# Nanobody design against endoribonuclease YoeB

Target, endoribonuclease YoeB from Lactobacillales: MSQWIIIPHKLVKRDDIPKLEQASLKEDFNEIVAILKENPYSRVRRMEKLNPKNREIYSMRINVQHRVVYTIDKKQKLVKIWSAWSHYEQRVPKK

Starting nanobody, numbered sequentially rather than by an antibody scheme: QVQLQESGGGLVQPGGSLRLSCAASGTDFSDNVLGWYRQAPGKERELVASIYSSGTAGYAESVEGRFTISRDNVKNTLYLQMNSLKPEDTAMYYCRDFVEDSWGQGTQVTVSS

Predicted starting complex, target first:
């Protein structure tokens, strides 16, 4: 497989994307998805590892207020997007 | 509540063709990323093909050009057309809904002369 598979959480599809469309931010979201398909380790869009760092959760900024929050499964080449608007803490698995 | 059911497996000669189906019940997967995996005895389950709701598909290198993944959102069904089958394609084939993180029970494909 040459590309990463990008999996949005069902609440990203149901809740976050409509809000991004209403705010005219869908193109910024789409650009981040394209980046993640090519390389989810890219250090663009103010990419950062979120606290606590041992949870291996990453984000890229859509703008100053919103970010795409995601995790990476390197073995399967999957990227799961947990949030694109807000409230990622209740969506991300705790370990 | 979400159930995926594969069908269409069987015994086929090398060079033959099969079409696998995966029907969903309990949910509509028309907007979801879907895929087919396979597992041969003694090996790990591997991704064979994936398809986005847009119809954009990806394939494992070992099957590209021989297999075609497709979806029928009206029938809530995922397909895998397998052509030019080889003994190495022998495996249990599973469908997966990546968004619901759900799997089917599997359908056996055996390619043997």

All structures and binding effects here are computed estimates that have not been tested by experiment.

## The loops facing the target's N-terminal region

Candidate 1 carried Y52R in CDR2, and its predicted affinity fell far below that of the parent, the best design so far. Y52 had hydrogen-bonded to the backbone of target I6, whereas the mutant could not be placed reliably. Arginine replaces a rigid ring with a flexible, positively charged chain, probably a poor match near target K37.

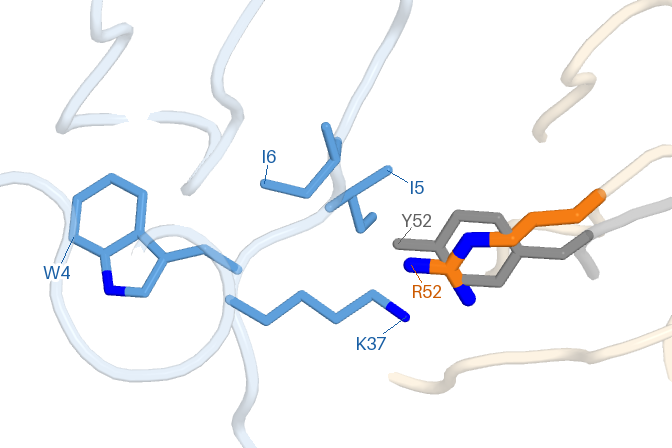
Y52R near target I6 and K37, with the old side chain gray, the new one orange and target residues blue. Here and below, any dashes link polar atoms that lie close in one sampled model; a bond that most other predictions lack is treated as absent in the text.

Following G58D in CDR2 and V99W in CDR3, candidate 2 was expected to bind less tightly. G58 had grazed target M1, and V99 had rested against target K10. No dependable complex emerged, so the added charge and the added bulk could not be judged separately.

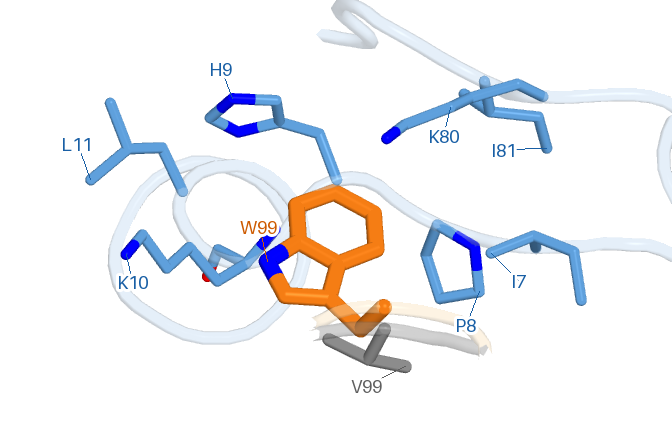
V99W, laid onto the parent's pose, near target I7, P8 and K10.

Candidate 3, with D31S in CDR1 and Y52G, was a far weaker predicted binder than the parent. Its position on the target was uncertain. D31 had bonded to target K13 through its backbone, which serine retains, while glycine removed the side chain that reached target I6. Y52G was therefore the likelier cause, though it was not isolated.

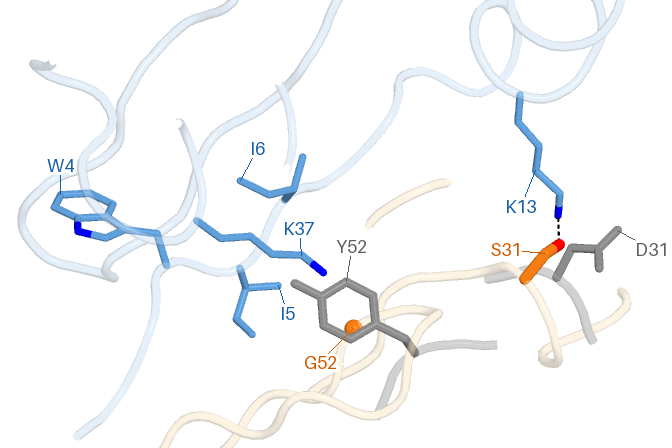
Y52G and D31S near target I6, K13 and K37.

## Around target K13 and K37

For candidate 4, V99D, tighter binding was computed. Valine's contact with target K10 gave way to a salt bridge between aspartate and target K13, and this charge pairing plausibly drove the gain. Binder Y52 also settled against target K37 and binder F98 against target I5, although framework Y37 lost its hydrogen bond to target Q76. This became the parent.

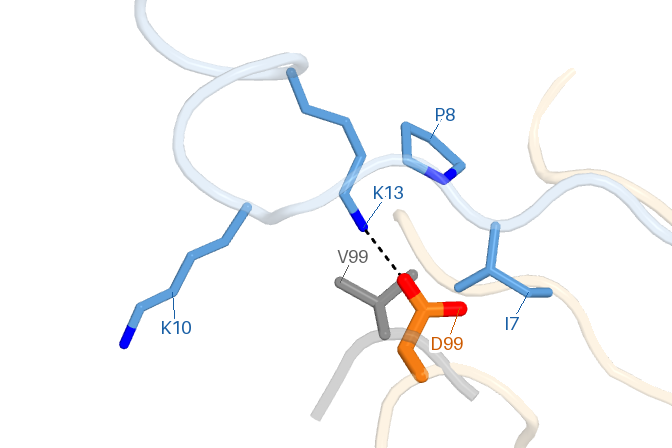
V99D near target K10 and K13.

With N32D in CDR1 and Y52L, candidate 5 likely engaged the target much more weakly. N32 had only brushed target K13, and no credible pose showed whether aspartate could pair with it. Leucine cannot make Y52's side-chain hydrogen bond to target I6, which may have outweighed any benefit.

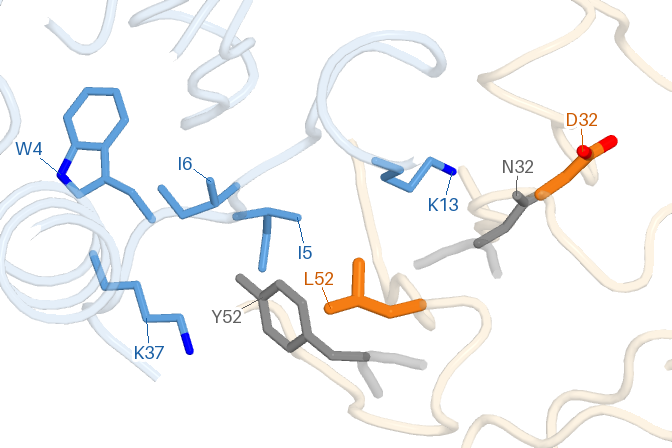
Y52L and N32D near target I6, K13 and K37.

Candidate 6, T56E in CDR2, was predicted to bind more tightly than the parent. Threonine had made no lasting contact, but the longer, negatively charged glutamate formed a salt bridge with target K37. An idle position had gained a partner, and the new parent carried both V99D and T56E.

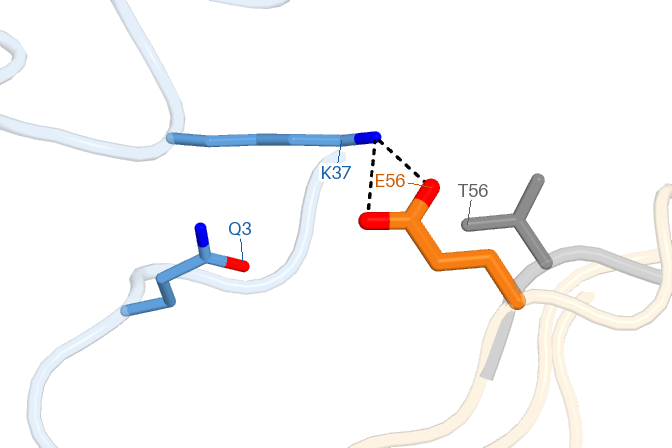
T56E near target Q3 and K37.

Candidate 7 combined S50R and Y52K in CDR2, and its modeled affinity dropped sharply. S50 had lain at the edge of target M1 and I5, and Y52 had contacted target I6 and K37. The mutant had no trustworthy placement. Losing the ring and adding positive charge near a target lysine could both have contributed.

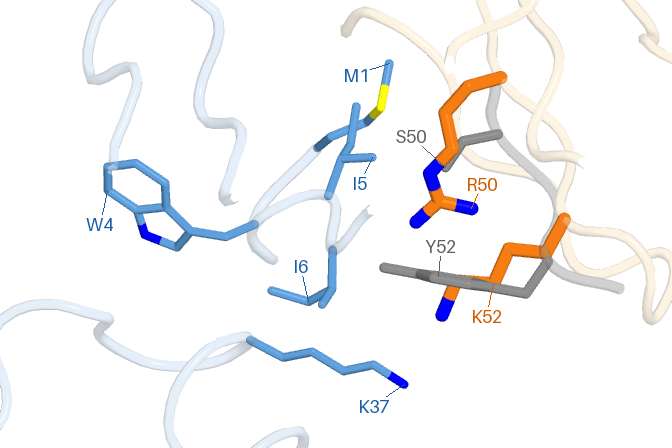
Y52K and S50R near target M1, I5, I6 and K37.

## The target's strands and the Q76 loop

After Y52W and the CDR3 mutation R96N, candidate 8 was expected to bind less tightly. Tryptophan kept the hydrogen bond to the target I6 backbone but lay against target I6, P8 and V33 instead of K37. The short asparagine lost R96's hydrogen bond to target Q76.

The whole binder shifted. The backbone of framework R45 and L47 now bonded to target Q76, and binder V33 met target P8. Binder N32 lost a hydrogen bond that it made to target K13 in the parent, while binder L47 and F98 left target M1 and I5, respectively. An aromatic hydrogen-bond donor thus seemed able to keep the link to I6, but neither mutation could be blamed alone for the decline.

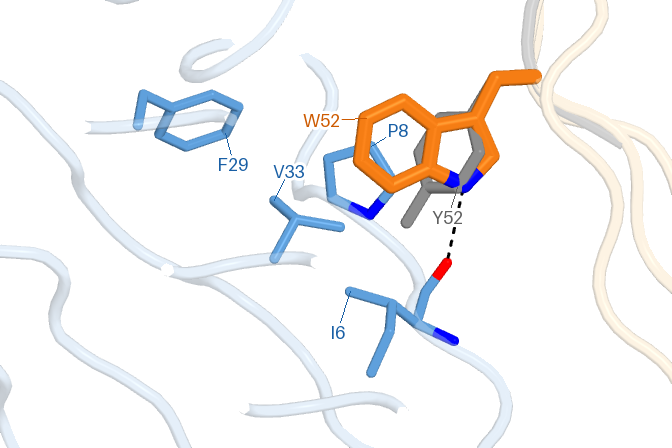
Y52W near target I6, P8, F29 and V33, with the old binder laid onto the new pose.

Candidate 9, with Y59L in CDR2 and D99G, was a much weaker binder in the model. Position 59 only skimmed target M1 with either side chain, whereas glycine abolished the salt bridge to target K13. Binder D31 traded its backbone bond to K13 for a salt bridge, and binder S50 met target I5, but these apparently did not compensate. The contacts pointed mainly to D99G.

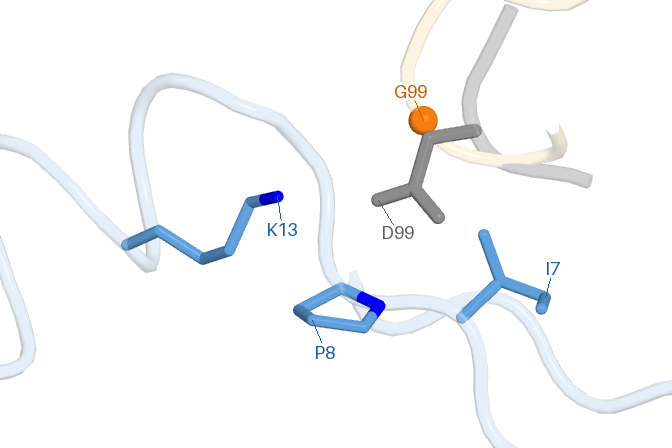
D99G near target I7, P8 and K13.

For candidate 10, S50Q, the computed binding was essentially unaltered. The longer glutamine lay against target I5, which serine had hardly reached. The extra contact brought no clear benefit, and the parent kept S50.

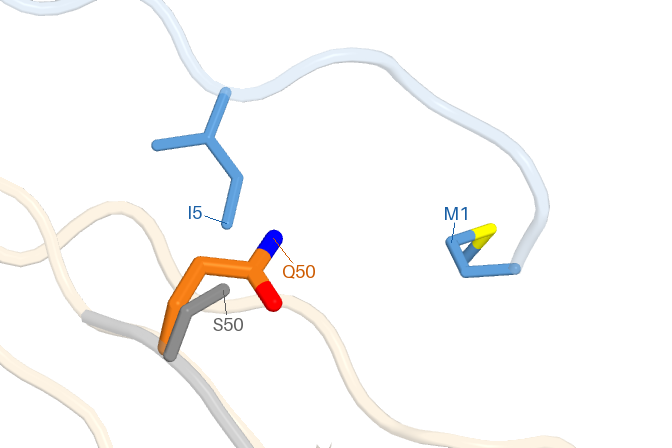
S50Q near target M1 and I5.

With F98Y and D99N in CDR3, the engagement of candidate 11 likely weakened. Tyrosine preserved phenylalanine's contacts with target I5, I7 and L78. Asparagine, similar to aspartate in shape but uncharged, lost the salt bridge to target K13 and only grazed target I7 and P8. Binder N32 also lost its bond to K13. The missing charge was the simplest explanation, though the added hydroxyl might have cost something too.

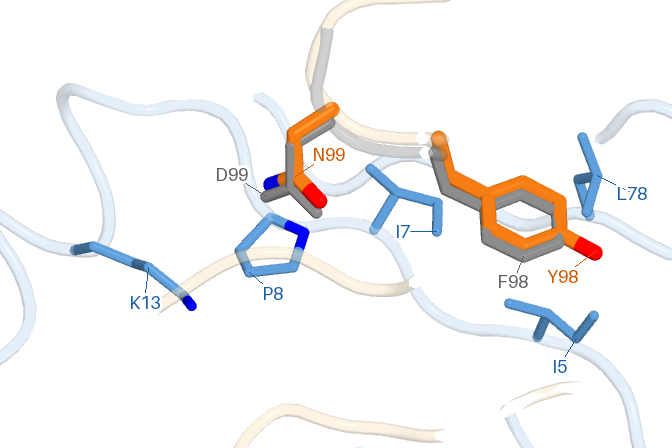
F98Y and D99N near target I5, I7, P8, K13 and L78.

Candidate 12, Y59R with R96K, was predicted to bind less tightly than the parent. Position 59 remained marginal to target M1. Lysine kept the positive charge at 96 but lost the hydrogen bond to target Q76, and binder L47 came away from target M1. Arginine's reach and guanidinium group may matter more here than charge alone.

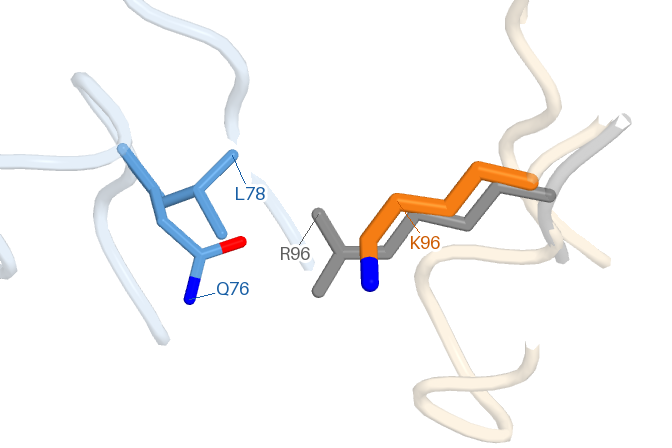
R96K near target Q76 and L78.

Candidate 13 carried V33L in CDR1 and R96I, and its predicted affinity was greatly diminished. No reliable complex was obtained. Leucine may have crowded target I7, against which binder V33 had sat, and isoleucine has no polar group to offer target Q76.

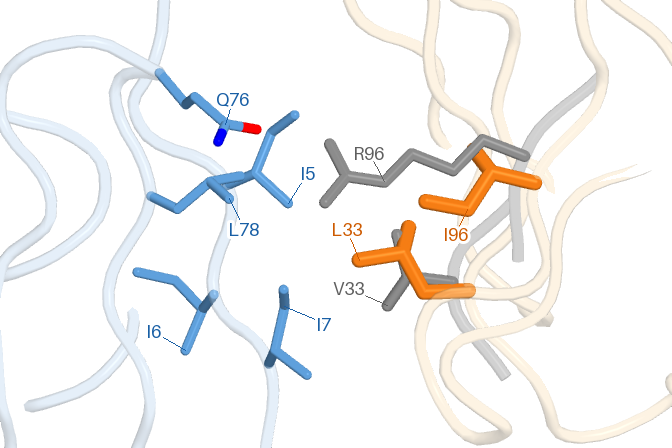
V33L and R96I near target I5, I7, Q76 and L78.

Following G58I and R96W, candidate 14 was expected to bind far less tightly. It too lacked a convincing pose. Isoleucine added branched bulk where glycine had brushed target M1, and tryptophan replaced the flexible arginine that bonded to target Q76. Either could have disturbed the fit.

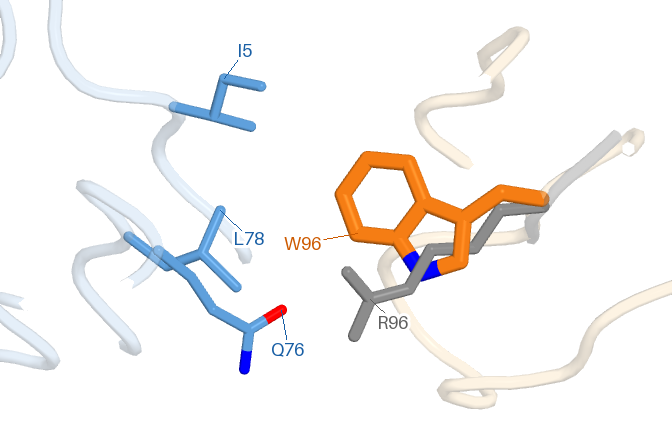
R96W, laid onto the parent's pose, near target I5, Q76 and L78.

Candidate 15, F98I, was a weaker predicted binder than the parent. Isoleucine still touched target I7 and L78 but no longer reached I5. This single mutation suggested that hydrophobicity was not enough, and that the ring's breadth was needed to span the patch.

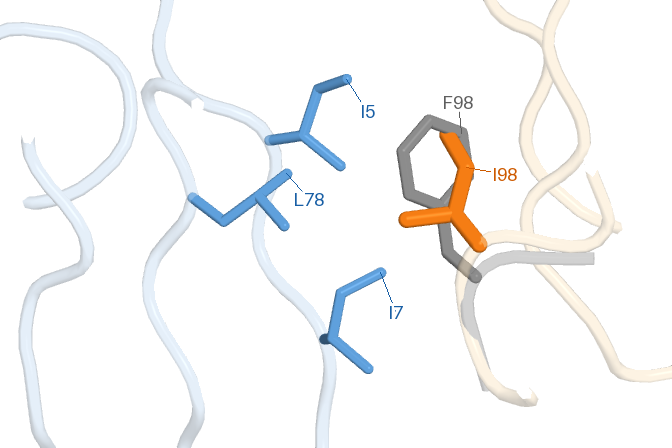
F98I near target I5, I7 and L78.

## Target K13 and the N-terminal loop

For candidate 16, D99F, much weaker binding was computed. A bulky, nonpolar ring replaced the salt-bridge partner of target K13, and the binder could no longer be positioned with confidence. As the only mutation, it supported the value of a small acidic residue here.

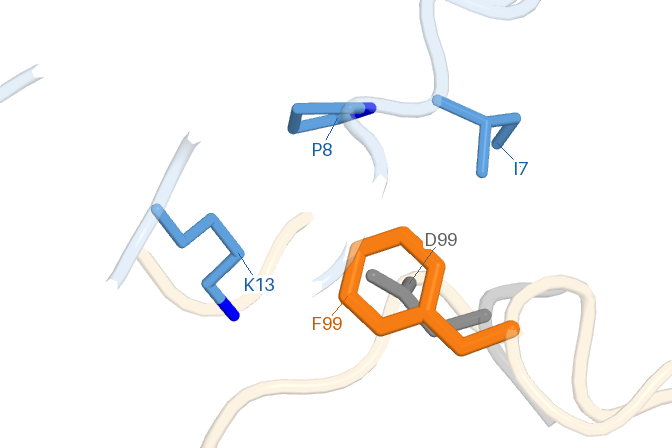
D99F near target I7, P8 and K13.

With N32L, the engagement of candidate 17 likely lessened. The asparagine amide had accepted a hydrogen bond from target K13. Leucine is similar in size but cannot do so, and it found no stable contact in exchange.

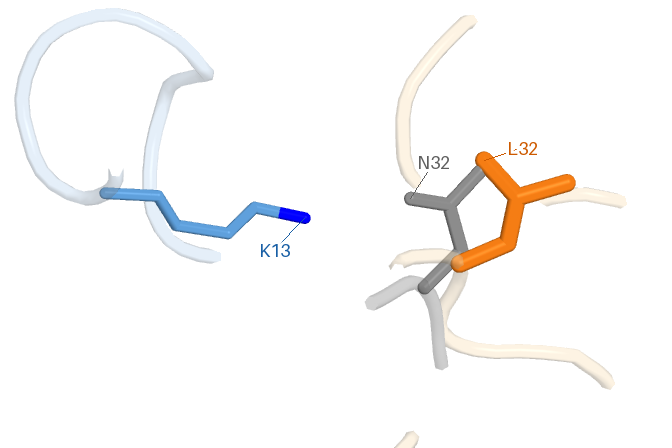
N32L near target K13.

Candidate 18, S50Q with G58N, was predicted to bind more tightly than the parent. Q50 again lay against target I5. Where glycine had scarcely met target M1, N58 rested against it and hydrogen-bonded to target Q3. Since S50Q alone had been neutral, the gain probably came from G58N, either by itself or in cooperation with Q50. Both mutations were kept.

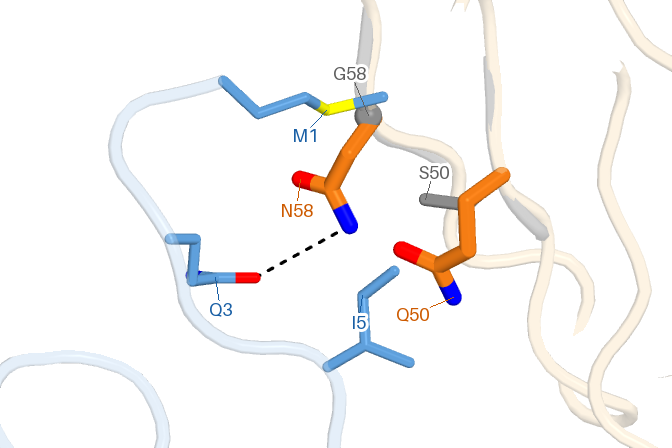
S50Q and G58N near target M1, Q3 and I5.

## The whole interface

Candidate 18 was the best design overall, carrying S50Q, T56E, G58N and V99D. Its modeled interface was confident, and its predicted binding was far better than that of the starting nanobody.

Final design: QVQLQESGGGLVQPGGSLRLSCAASGTDFSDNVLGWYRQAPGKERELVAQIYSSGEANYAESVEGRFTISRDNVKNTLYLQMNSLKPEDTAMYYCRDFDEDSWGQGTQVTVSS

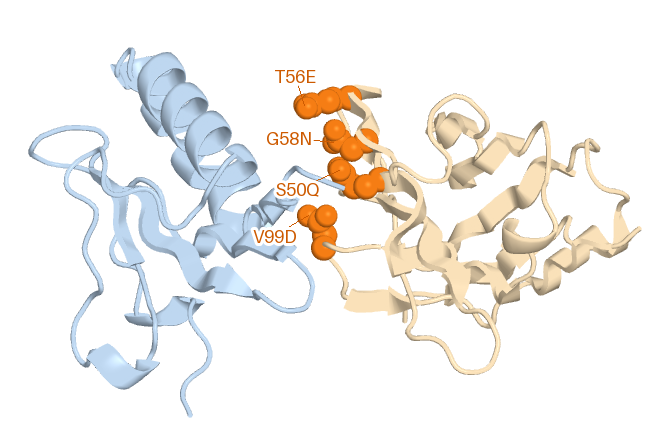
The final complex, with the target pale blue, the binder pale orange and side chains that differ from the start as orange spheres.

The predictions favor an aromatic core on the target's strands. Binder Y52 bonds to the backbone of target I6 and leans on K37, while binder F98 spans target I5, I7 and L78. Acidic residues suit the flanking helical lysines, with binder D99 facing target K13 and binder E56 facing target K37.

Polar contacts complete the preferred interface. Binder N32 and the D31 backbone bond to target K13, and binder R96 bonds to target Q76. A small amide at binder position 58 reaches target Q3 and joins binder L47 against target M1, while glutamine at 50 is tolerated beside target I5.

The models argue against a positive charge at binder position 52, loss of the ring at 98, uncharged residues at 99 and a nonpolar replacement at 32. They also favor leaving Y52 and R96 in place, since every candidate that changed either was predicted to bind less well, although most of those carried a second mutation.